# Design review: a nanobody against a plant helicase C-terminal domain

## The target and its site

The target is a helicase C-terminal domain-containing protein from the rosids, a large group of flowering plants; the chain used here may be a single domain of it. Helicases are the motor proteins that unwind nucleic acids.

Target sequence: MLLSFQQSSVPLLFKTAERLLQVRGRGKCKFILAYVSRARSMDTLILDEASRHGMRMIEVDGTRSVVGNLQGVIYEITLN

The binder is a nanobody, a single antibody domain that reaches its target mainly through three loops, CDR1, CDR2 and CDR3. Residues are numbered sequentially along each chain, not by an antibody scheme.

Starting binder sequence: QVQLQESGGGLVQAGGSLRLSCAASGRTRSIFLMGWFRQAPGKEREFVAAIAWIMSYTKYVDSVKGRFTISRDNSKNTVYLEMNSLKPEDTAVYYCGARKEYNPFSRDKPYVDYWGQGTQVTVSS

Structure prediction before any mutation:
């Protein structure tokens, strides 16, 4: 099933992720984001929100794939 | 674990063009960003341009906007810097850099995990 992901939902997603990571974040708790790069504006918003919440992003090794004509990847996201 | 090899430097007249290449090898799947930096004699190494490996993200220092274009070919693990309208002030050793993560502390001053050896660009007046 393809989910339509509105840009307006990204800030709330990252706010929720930050709160969950803070509650359980001692040690190496991680937010796992499976992402398909579809649009420059969404790519920019994802990176801007990670930065605004003090988050690091690292690609999970071996997860690059082609989904249709688009590039998919899994990111690990942690608090800084 | 990641090796970077720059090429394409040289001597060019002002107003001319060069294309730099940076080939990455080793554990390149860990790379989040790649970019170009330059160092003129007696000066600190400065940021020139960066590109994300998956996302559509590029950034340039103001002094090169409109003249330089960064691009990538993921099938060749290679990043390019097209340099047009070159000026004597662009003379420097150009270094390729790679970074494993997107990190908010380095958003405006990117830290680099792996460096290349550098390629000389000389722009004569």
């Amino acid at each position: 099933m393809l989910l339509s992901f509105q840009q307006s939902s990204v800030p709330l997603l990252f706010k929720t992720a930050e709160r969950l990571l803070q509650v359980r974040g001692r040690g190496k708790c991680k937010f796992i984001l499976a992402y398909v790069s579809r649009a420059r504006s969404m790519d920019t918003l994802i990176l801007d929100e990670a930065s605004r919440h003090g988050m690091r992003m690292i690609e999970v090794d071996g997860t690059r794939s082609v989904v249709g004509n688009l590039q998919g990847v899994i990111y690990e996201i942690t608090l800084n | 674990q990641v090796q970077l090899q720059e090429s394409g430097g040289g001597l060019v007249q002002a107003g001319g063009s060069l294309r730099l290449s940076c080939a990455a090898s080793g554990r390149t799947r860990s790379i989040f960003l790649m970019g170009w930096f330059r160092q003129a004699p007696g000066k600190e190494r400065e940021f020139v341009a960066a590109i994300a490996w998956i996302m559509s993200y590029t950034k340039y220092v103001d002094s090169v906007k409109g003249r330089f274009t960064i691009s990538r070919d993921n099938s060749k693990n290679t990043v390019y810097l097209e340099m047009n309208s070159l000026k004597p002030e662009d003379t420097a050793v150009y270094y390729c850099g790679a970074r494993k993560e997107y990190n908010p502390f380095s958003r405006d001053k990117p830290y680099v995990d792996y460096w290349g050896q550098g390629t000389q660009v000389t722009v004569s007046s």

Every structure and every outcome described here is a computer prediction, not a laboratory measurement.

The site combines a helix, neighbouring strands and the loops beside them. Its centre is greasy: target Leu47 on the helix, with Met57, Ile58, Val73 and Tyr75 on strands. Around this lies a charged and polar rim that includes target Arg40, Asp43, Ser51, Arg56, Glu59, Asp61 and Arg64.

In the starting model, binder Phe32 (CDR1), Met55 (CDR2) and Tyr102 (CDR3) cover the greasy centre. Binder Ile31, Trp53 and Ile54 sit near target Arg64, while binder Ser56 lies by target Arg40 and Asp43. Each candidate below is compared with the parent sequence, meaning the best design so far.

## Ile31Arg with Met55Ala

Ile31, in CDR1, gives a backbone hydrogen bond to target Arg64. Met55, in CDR2, nestles among target Tyr35, Asp43, Ile46, Leu47 and Tyr75. The candidate changes both.

With Ile31Arg and Met55Ala applied, binding to the target is presumably reduced. The model gives no reliable placement for either new residue. A likely reason is that alanine is too small to replace methionine's greasy contacts, though the arginine may share the blame. The parent sequence stays as it is.

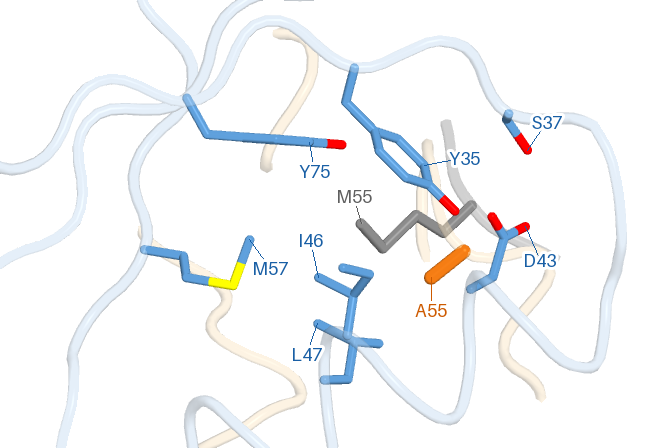
Met55Ala laid onto the earlier design's pose, with the old side chain gray, the new one orange and target residues, including Tyr35, Asp43, Ile46, Leu47 and Tyr75, blue. Only one of the repeated predictions is pictured each time, with dashes for its possible hydrogen bonds; the text follows the consensus of the predictions, so the two can differ.

## Ser56Leu with Pro104Ala

Ser56, in CDR2, rests against target Arg40 and makes a backbone hydrogen bond to target Asp43. Pro104, in CDR3, touches target Ser51, Gly54, Met55 and Asn80. These are the two mutations.

In comparison to the parent sequence, the binder carrying Ser56Leu and Pro104Ala shows a predicted gain in affinity for the target. Leu56 keeps the backbone bond and now reaches target Ala39 as well as Arg40. Ala104 only grazes target Ser51, and binder Phe105 loses its contact with target Asn80. Elsewhere, binder Glu101 forms a salt bridge with target Arg56. Leucine's larger apolar surface plausibly helps, but the two mutations are not separated. Both are carried forward.

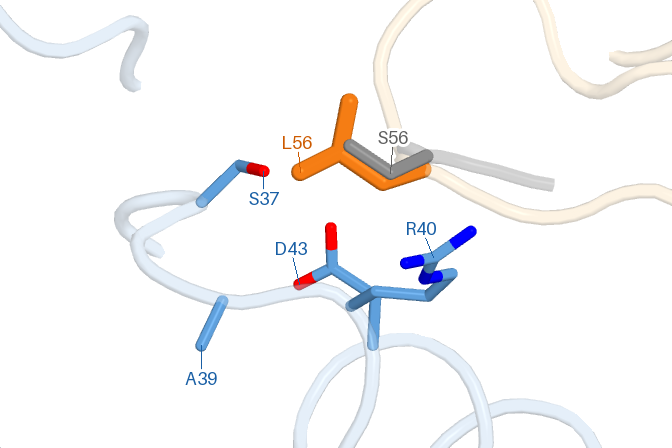
Ser56Leu beside target Ser37, Ala39, Arg40 and Asp43.

## Arg29Gly with Tyr102Gly

Arg29, in CDR1, makes a backbone hydrogen bond to target Arg64. Tyr102, in CDR3, lies over target Leu47, Ser51 and Met57; its side chain hydrogen-bonds to the backbone of Leu47, and its own backbone pairs with that of Met57. Both positions become glycine.

As for Arg29Gly with Tyr102Gly, the binder ends up binding much worse, according to the model. Neither glycine is placed with confidence. Glycine has no side chain to replace the broad aromatic contact of Tyr102, which may explain much of the loss, although Arg29Gly could contribute. The candidate is dropped.

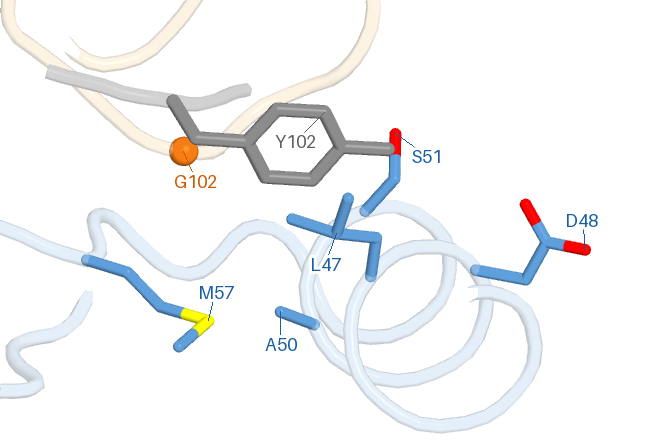
Tyr102Gly with target Leu47, Asp48, Ala50, Ser51 and Met57.

## Phe32Leu with Tyr102Gly

Phe32, in CDR1, sits against target Leu47, Met57 and Tyr75. This candidate makes it leucine and again replaces Tyr102, with the contacts just described, by glycine.

With Phe32Leu and Tyr102Gly applied, predicted binding to the target is presumably reduced, and by a large margin. No dependable contacts emerge for either residue. The pair removes two aromatic rings from the greasy centre, a probable cause, but the share owed to each is unknown. The parent sequence is kept.

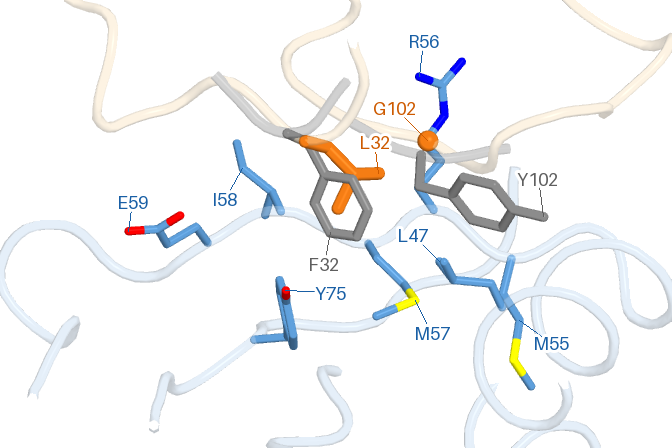
Tyr102Gly and Phe32Leu near target Leu47, Met57, Ile58 and Tyr75.

## Tyr102Phe

This mutation tests Tyr102 alone. Phenylalanine keeps the aromatic ring but lacks the hydroxyl, so the side-chain hydrogen bond to the backbone of target Leu47 is the contact in question.

In comparison to the parent sequence, the binder carrying Tyr102Phe shows no predicted change in affinity for the target. Phe102 still lies against target Leu47, Ser51 and Met57, and the backbone pairing with Met57 remains; only the hydrogen bond to Leu47 disappears. The ring therefore seems to matter more here than the hydroxyl. With no gain to bank, Tyr102 stays.

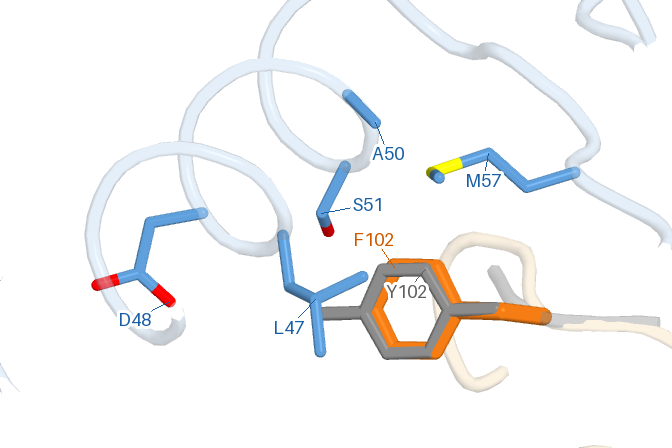
Tyr102Phe against target Leu47, Asp48, Ala50, Ser51 and Met57.

## Phe32Leu with Tyr102His

Phe32 again becomes leucine, giving up its ring beside target Leu47, Met57 and Tyr75. Tyr102, which covers target Leu47, Ser51 and Met57, becomes histidine, a smaller and more polar ring.

As for Phe32Leu with Tyr102His, the binder ends up binding far worse in the prediction. The model cannot settle either side chain. Histidine is less suited than tyrosine to a greasy surface, and leucine lacks the aromatic ring of Phe32; either could be responsible. Neither mutation is adopted.

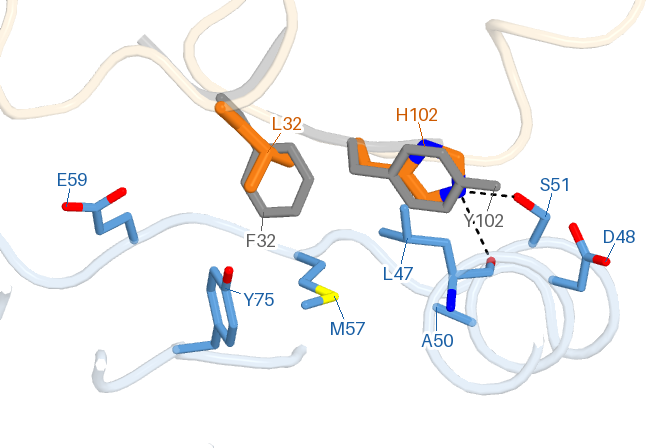
Tyr102His and Phe32Leu with target Leu47, Ser51, Met57 and Tyr75 among the residues drawn.

## Arg29Ser with Ile54Ser

Arg29 contributes its backbone hydrogen bond to target Arg64. Ile54, in CDR2, leans on the same target arginine. Both become serine, which is small and polar.

With Arg29Ser and Ile54Ser applied, binding to the target is presumably enhanced, by the model's estimate. Ser29 keeps the backbone bond to target Arg64 and adds a hydrogen bond to target Asp61. Ser54 hydrogen-bonds to target Glu59 and touches Val73, while binder Thr28 gains a backbone hydrogen bond to Arg64. Small polar side chains appear to suit this acidic, polar edge, though the pair was changed together. Both serines join the parent sequence.

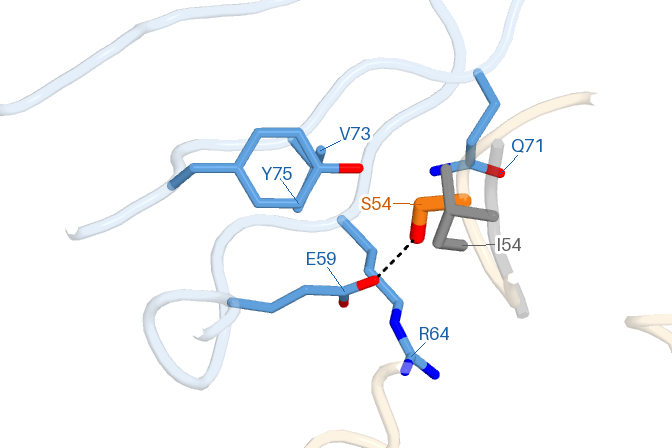
Ile54Ser beside target Glu59, Arg64, Gln71, Val73 and Tyr75.

## Pro110Arg

Pro110 lies in CDR3 but has no lasting contact with the target. The mutation exchanges a rigid, uncharged residue for a long, positively charged one.

In comparison to the parent sequence, the binder carrying Pro110Arg shows a predicted gain in affinity for the target. Arg110 does not settle against the target either, so the contacts do not explain the improvement. Arg110 is carried forward, with its reason left open.

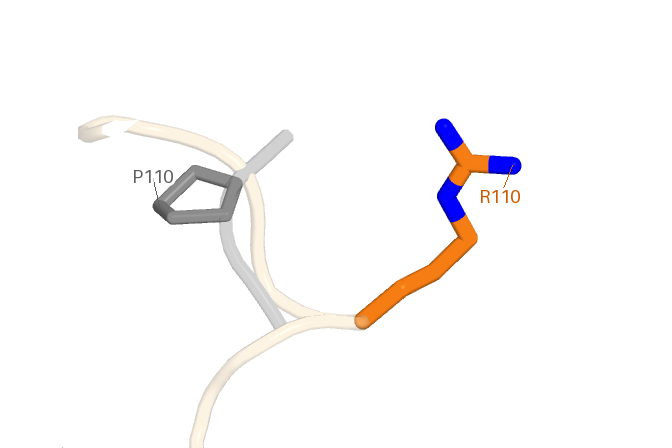
Pro110Arg, with the old binder laid onto the new pose and no target residue close enough to be drawn.

## Ser54Asp

Ser54 now hydrogen-bonds to target Glu59 and touches target Val73. Aspartate is only a little larger than serine but carries a negative charge.

As for Ser54Asp, the binder ends up binding much worse, as computed. Asp54 has no trustworthy position in the model. The likely problem is repulsion between its charge and that of target Glu59. Because this mutation is tested alone, the predicted loss belongs to it. Ser54 is retained.

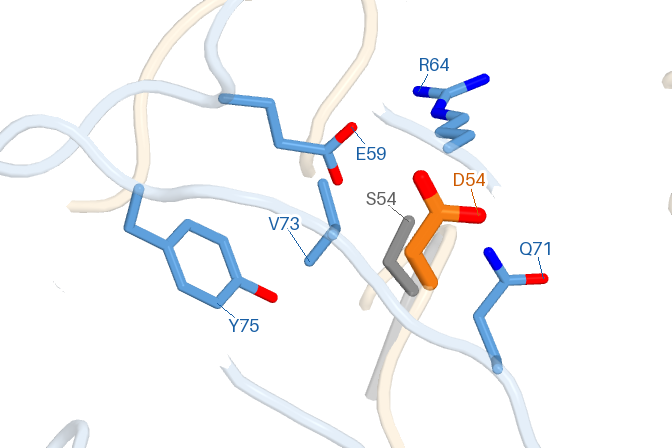
Ser54Asp laid onto the earlier design's pose, near target Glu59, Arg64, Gln71, Val73 and Tyr75.

## Ser29Trp with Ser54Met

Ser29 hydrogen-bonds to target Asp61 and, through its backbone, to target Arg64. Ser54 has its bond to target Glu59 and its contact with Val73. The candidate makes both side chains large and mostly apolar.

With Ser29Trp and Ser54Met applied, predicted binding to the target is presumably maintained. Trp29 lies against target Asp61 and keeps the backbone bond to Arg64; Met54 spreads over target Arg64, Gln71 and Val73. In exchange, both serine side-chain bonds vanish, and so do binder Phe32's contact with target Ile58, Met55's with Ile46, and Thr58's hydrogen bond to Arg40. New apolar contact may roughly offset the lost polar contact. The serines remain in the parent sequence.

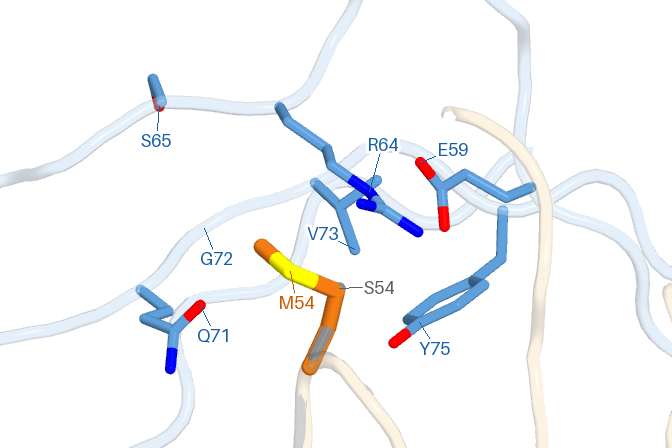
Ser54Met with target Glu59, Arg64, Gln71 and Val73 among the residues drawn.

## Leu56Tyr with Tyr102His

Leu56 touches target Ala39 and Arg40 and makes backbone hydrogen bonds to Arg40 and Asp43. Tyr102 covers target Leu47 and Met57, and also hydrogen-bonds to Ser51. The mutations place tyrosine at 56 and histidine at 102.

In comparison to the parent sequence, the binder carrying Leu56Tyr and Tyr102His shows a predicted loss of affinity for the target. His102 reproduces the modelled contacts of Tyr102. Tyr56 loses Ala39 and the backbone bond to Arg40, and binder Thr58 loses its hydrogen bond to Arg40; binder Asn103 gains a backbone hydrogen bond to Ser51. The bulkier, more polar Tyr56 may fit less well beside Ala39, but histidine's part cannot be excluded. The candidate is set aside.

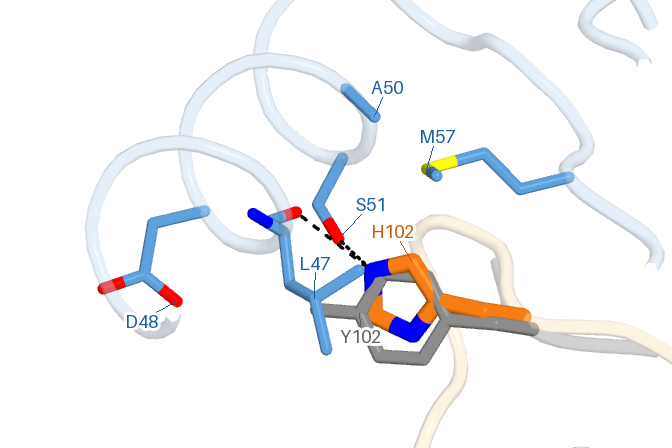
Tyr102His with target Leu47, Asp48, Ala50, Ser51 and Met57.

## Trp53Arg with Leu56Ala

Trp53, in CDR2, lies against target Arg64, while Leu56 holds its place by target Ala39, Arg40 and Asp43. Arginine replaces the first and alanine the second.

As for Trp53Arg with Leu56Ala, the binder ends up binding far worse, the model suggests. Neither replacement has a reliable pose. Arginine would bring like charge towards target Arg64, and alanine offers less apolar surface than leucine; the loss cannot be divided between them. Trp53 and Leu56 both stay.

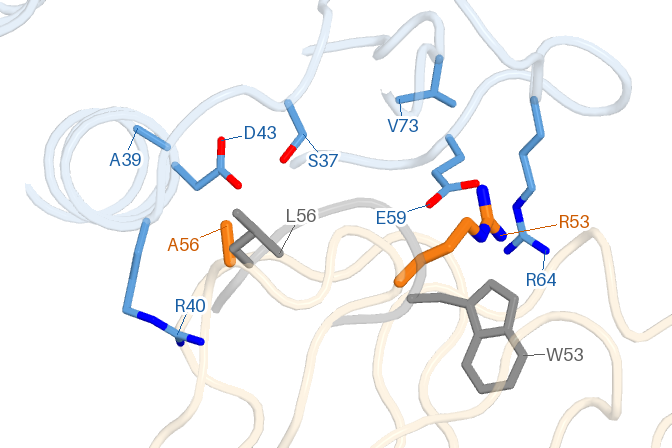
Leu56Ala and Trp53Arg laid onto the earlier design's pose, near target Ala39, Arg40, Asp43 and Arg64.

## Phe32Val with Ser54Arg

Phe32 now touches target Ile58 in addition to Leu47, Met57 and Tyr75. Ser54 keeps its bond to target Glu59 and its contact with Val73. Valine and arginine take their places.

With Phe32Val and Ser54Arg applied, binding to the target is presumably reduced, with a large predicted drop. The model leaves both residues without a firm position. Valine is much smaller than phenylalanine and has no ring, a plausible source of the loss; the arginine's effect is not isolated. The parent sequence is unchanged.

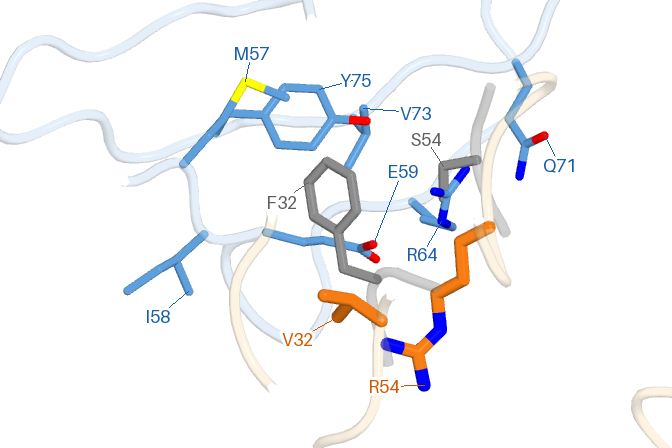
Ser54Arg and Phe32Val near target Met57, Ile58, Glu59, Arg64 and Tyr75.

## Ile31Asp with Tyr102Ala

Ile31 still provides its backbone hydrogen bond to target Arg64, and Tyr102 its ring and hydrogen bonds around Leu47, Ser51 and Met57. The candidate puts aspartate at 31 and alanine at 102.

In comparison to the parent sequence, the binder carrying Ile31Asp and Tyr102Ala shows a large predicted loss of affinity for the target. No confident contacts remain at either position. Alanine cannot supply the aromatic surface of Tyr102, which probably weighs heavily, but the cost of Asp31 is unresolved. Both mutations are discarded.

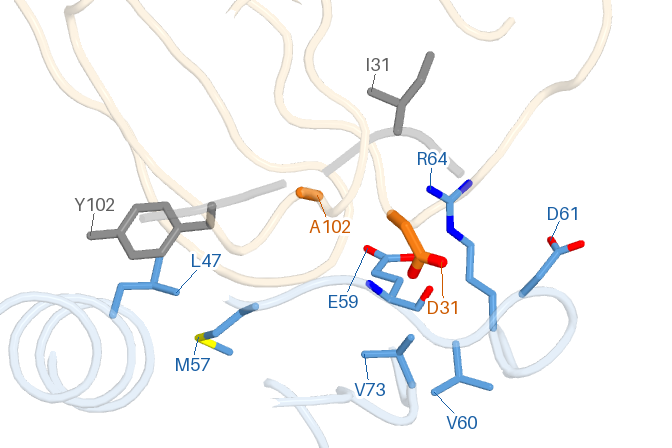
Tyr102Ala and Ile31Asp laid onto the earlier design's pose, with target Leu47, Met57, Asp61 and Arg64 among the residues drawn.

## Leu56Met with Lys100His

Leu56 has its apolar contact with target Ala39 and Arg40, plus backbone bonds to Arg40 and Asp43. Lys100, in CDR3, makes only marginal contact with target Met57 and Ile58. They become methionine and histidine.

As for Leu56Met with Lys100His, the binder ends up binding about as well as before, by prediction. Met56 keeps every Leu56 contact and adds target Arg38; His100 remains marginal. Methionine and leucine are similar in size and both apolar, which fits the even result. The parent sequence keeps Leu56 and Lys100.

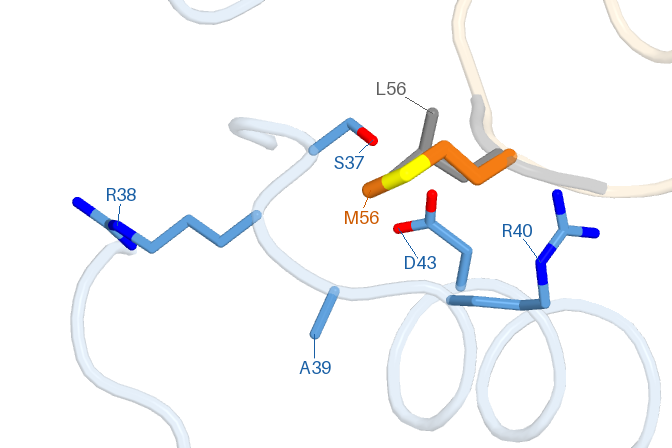
Leu56Met beside target Ser37, Arg38, Ala39, Arg40 and Asp43.

## Thr28Val

Thr28, in CDR1, sits at the margin of the interface and comes only lightly into contact with target Arg64. Valine has nearly the same size but no hydroxyl.

With Thr28Val applied, predicted binding to the target is presumably maintained. Val28 has the same slight contact with Arg64, so the hydroxyl seems to contribute little. Thr28 stays in place.

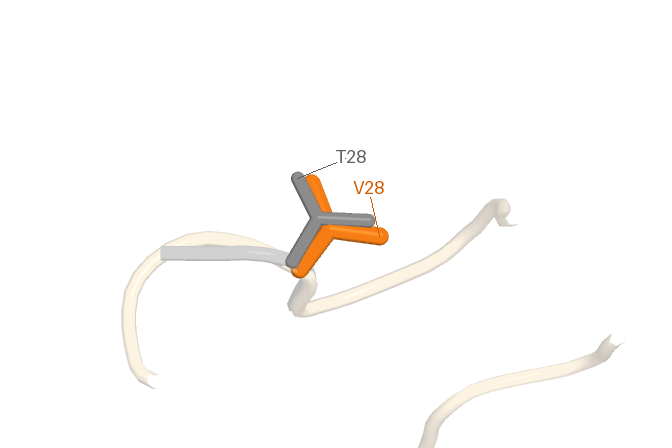
Thr28Val, with no target residue close enough to be drawn.

## Phe32Val with Ser54Ala

Phe32 rests on target Leu47, Met57, Ile58 and Tyr75, and Ser54 bonds to target Glu59 while touching Val73. This candidate pairs valine at 32 with alanine at 54, which removes the serine hydroxyl.

In comparison to the parent sequence, the binder carrying Phe32Val and Ser54Ala shows a large loss of affinity for the target in the model. Neither new side chain is confidently placed. The missing ring at 32 is again a reasonable suspect, but the lost hydroxyl at 54 may matter too. The parent sequence stands.

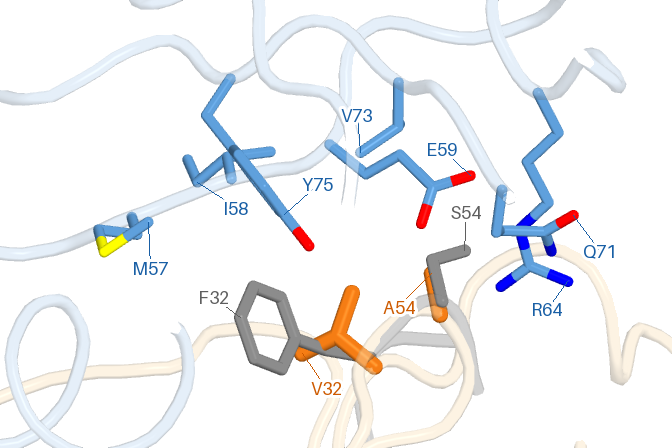
Ser54Ala and Phe32Val near target Met57, Ile58, Glu59, Val73 and Tyr75.

## The final design

The best design combines Ser56Leu, Pro104Ala, Arg29Ser, Ile54Ser and Pro110Arg. It is predicted to bind far better than the starting binder, and its modelled interface carries moderate confidence.

Final binder sequence: QVQLQESGGGLVQAGGSLRLSCAASGRTSSIFLMGWFRQAPGKEREFVAAIAWSMLYTKYVDSVKGRFTISRDNSKNTVYLEMNSLKPEDTAVYYCGARKEYNAFSRDKRYVDYWGQGTQVTVSS

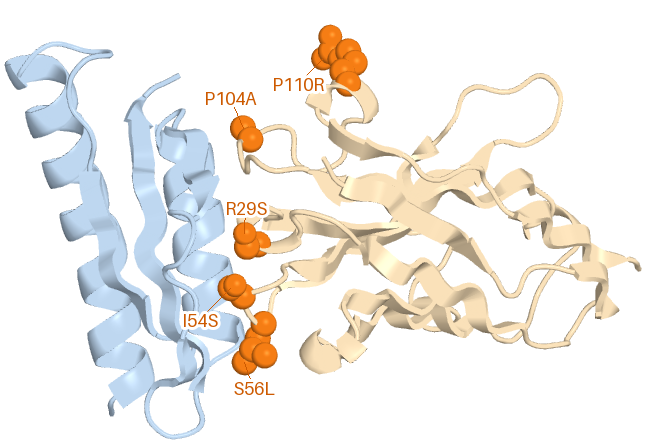
The whole final complex, with the target pale blue, the binder pale orange and the side chains that differ from the start shown as orange spheres.

## What this target wants from a binder

The predictions favor an aromatic residue at binder position 102, over target Leu47 and Met57. Phenylalanine serves about as well as tyrosine there; glycine, alanine and histidine appear only in losing pairs. They also favor keeping Phe32, since every candidate with leucine or valine there does much worse, though always with a second mutation. Met55 looks like a useful greasy anchor, on the weaker evidence of one paired change.

Beside target Ala39 and Arg40, position 56 appears to want a medium-sized apolar side chain, leucine or methionine. Alanine and tyrosine are less promising, again from paired tests. Trp53 is best kept against target Arg64, though its one replacement was also tested in a pair.

Near target Glu59, serine at 54 is favored and methionine is tolerated alongside tryptophan at 29. Aspartate at 54 is the clearest thing to avoid, because its large predicted loss comes from that mutation alone. Serine at 29 suits the neighbourhood of target Asp61. At 31, both charged replacements accompany losses, so isoleucine is the safer choice. Arginine at 110 is favored too, but without a contact to explain it, that lesson should not be stretched to other positions.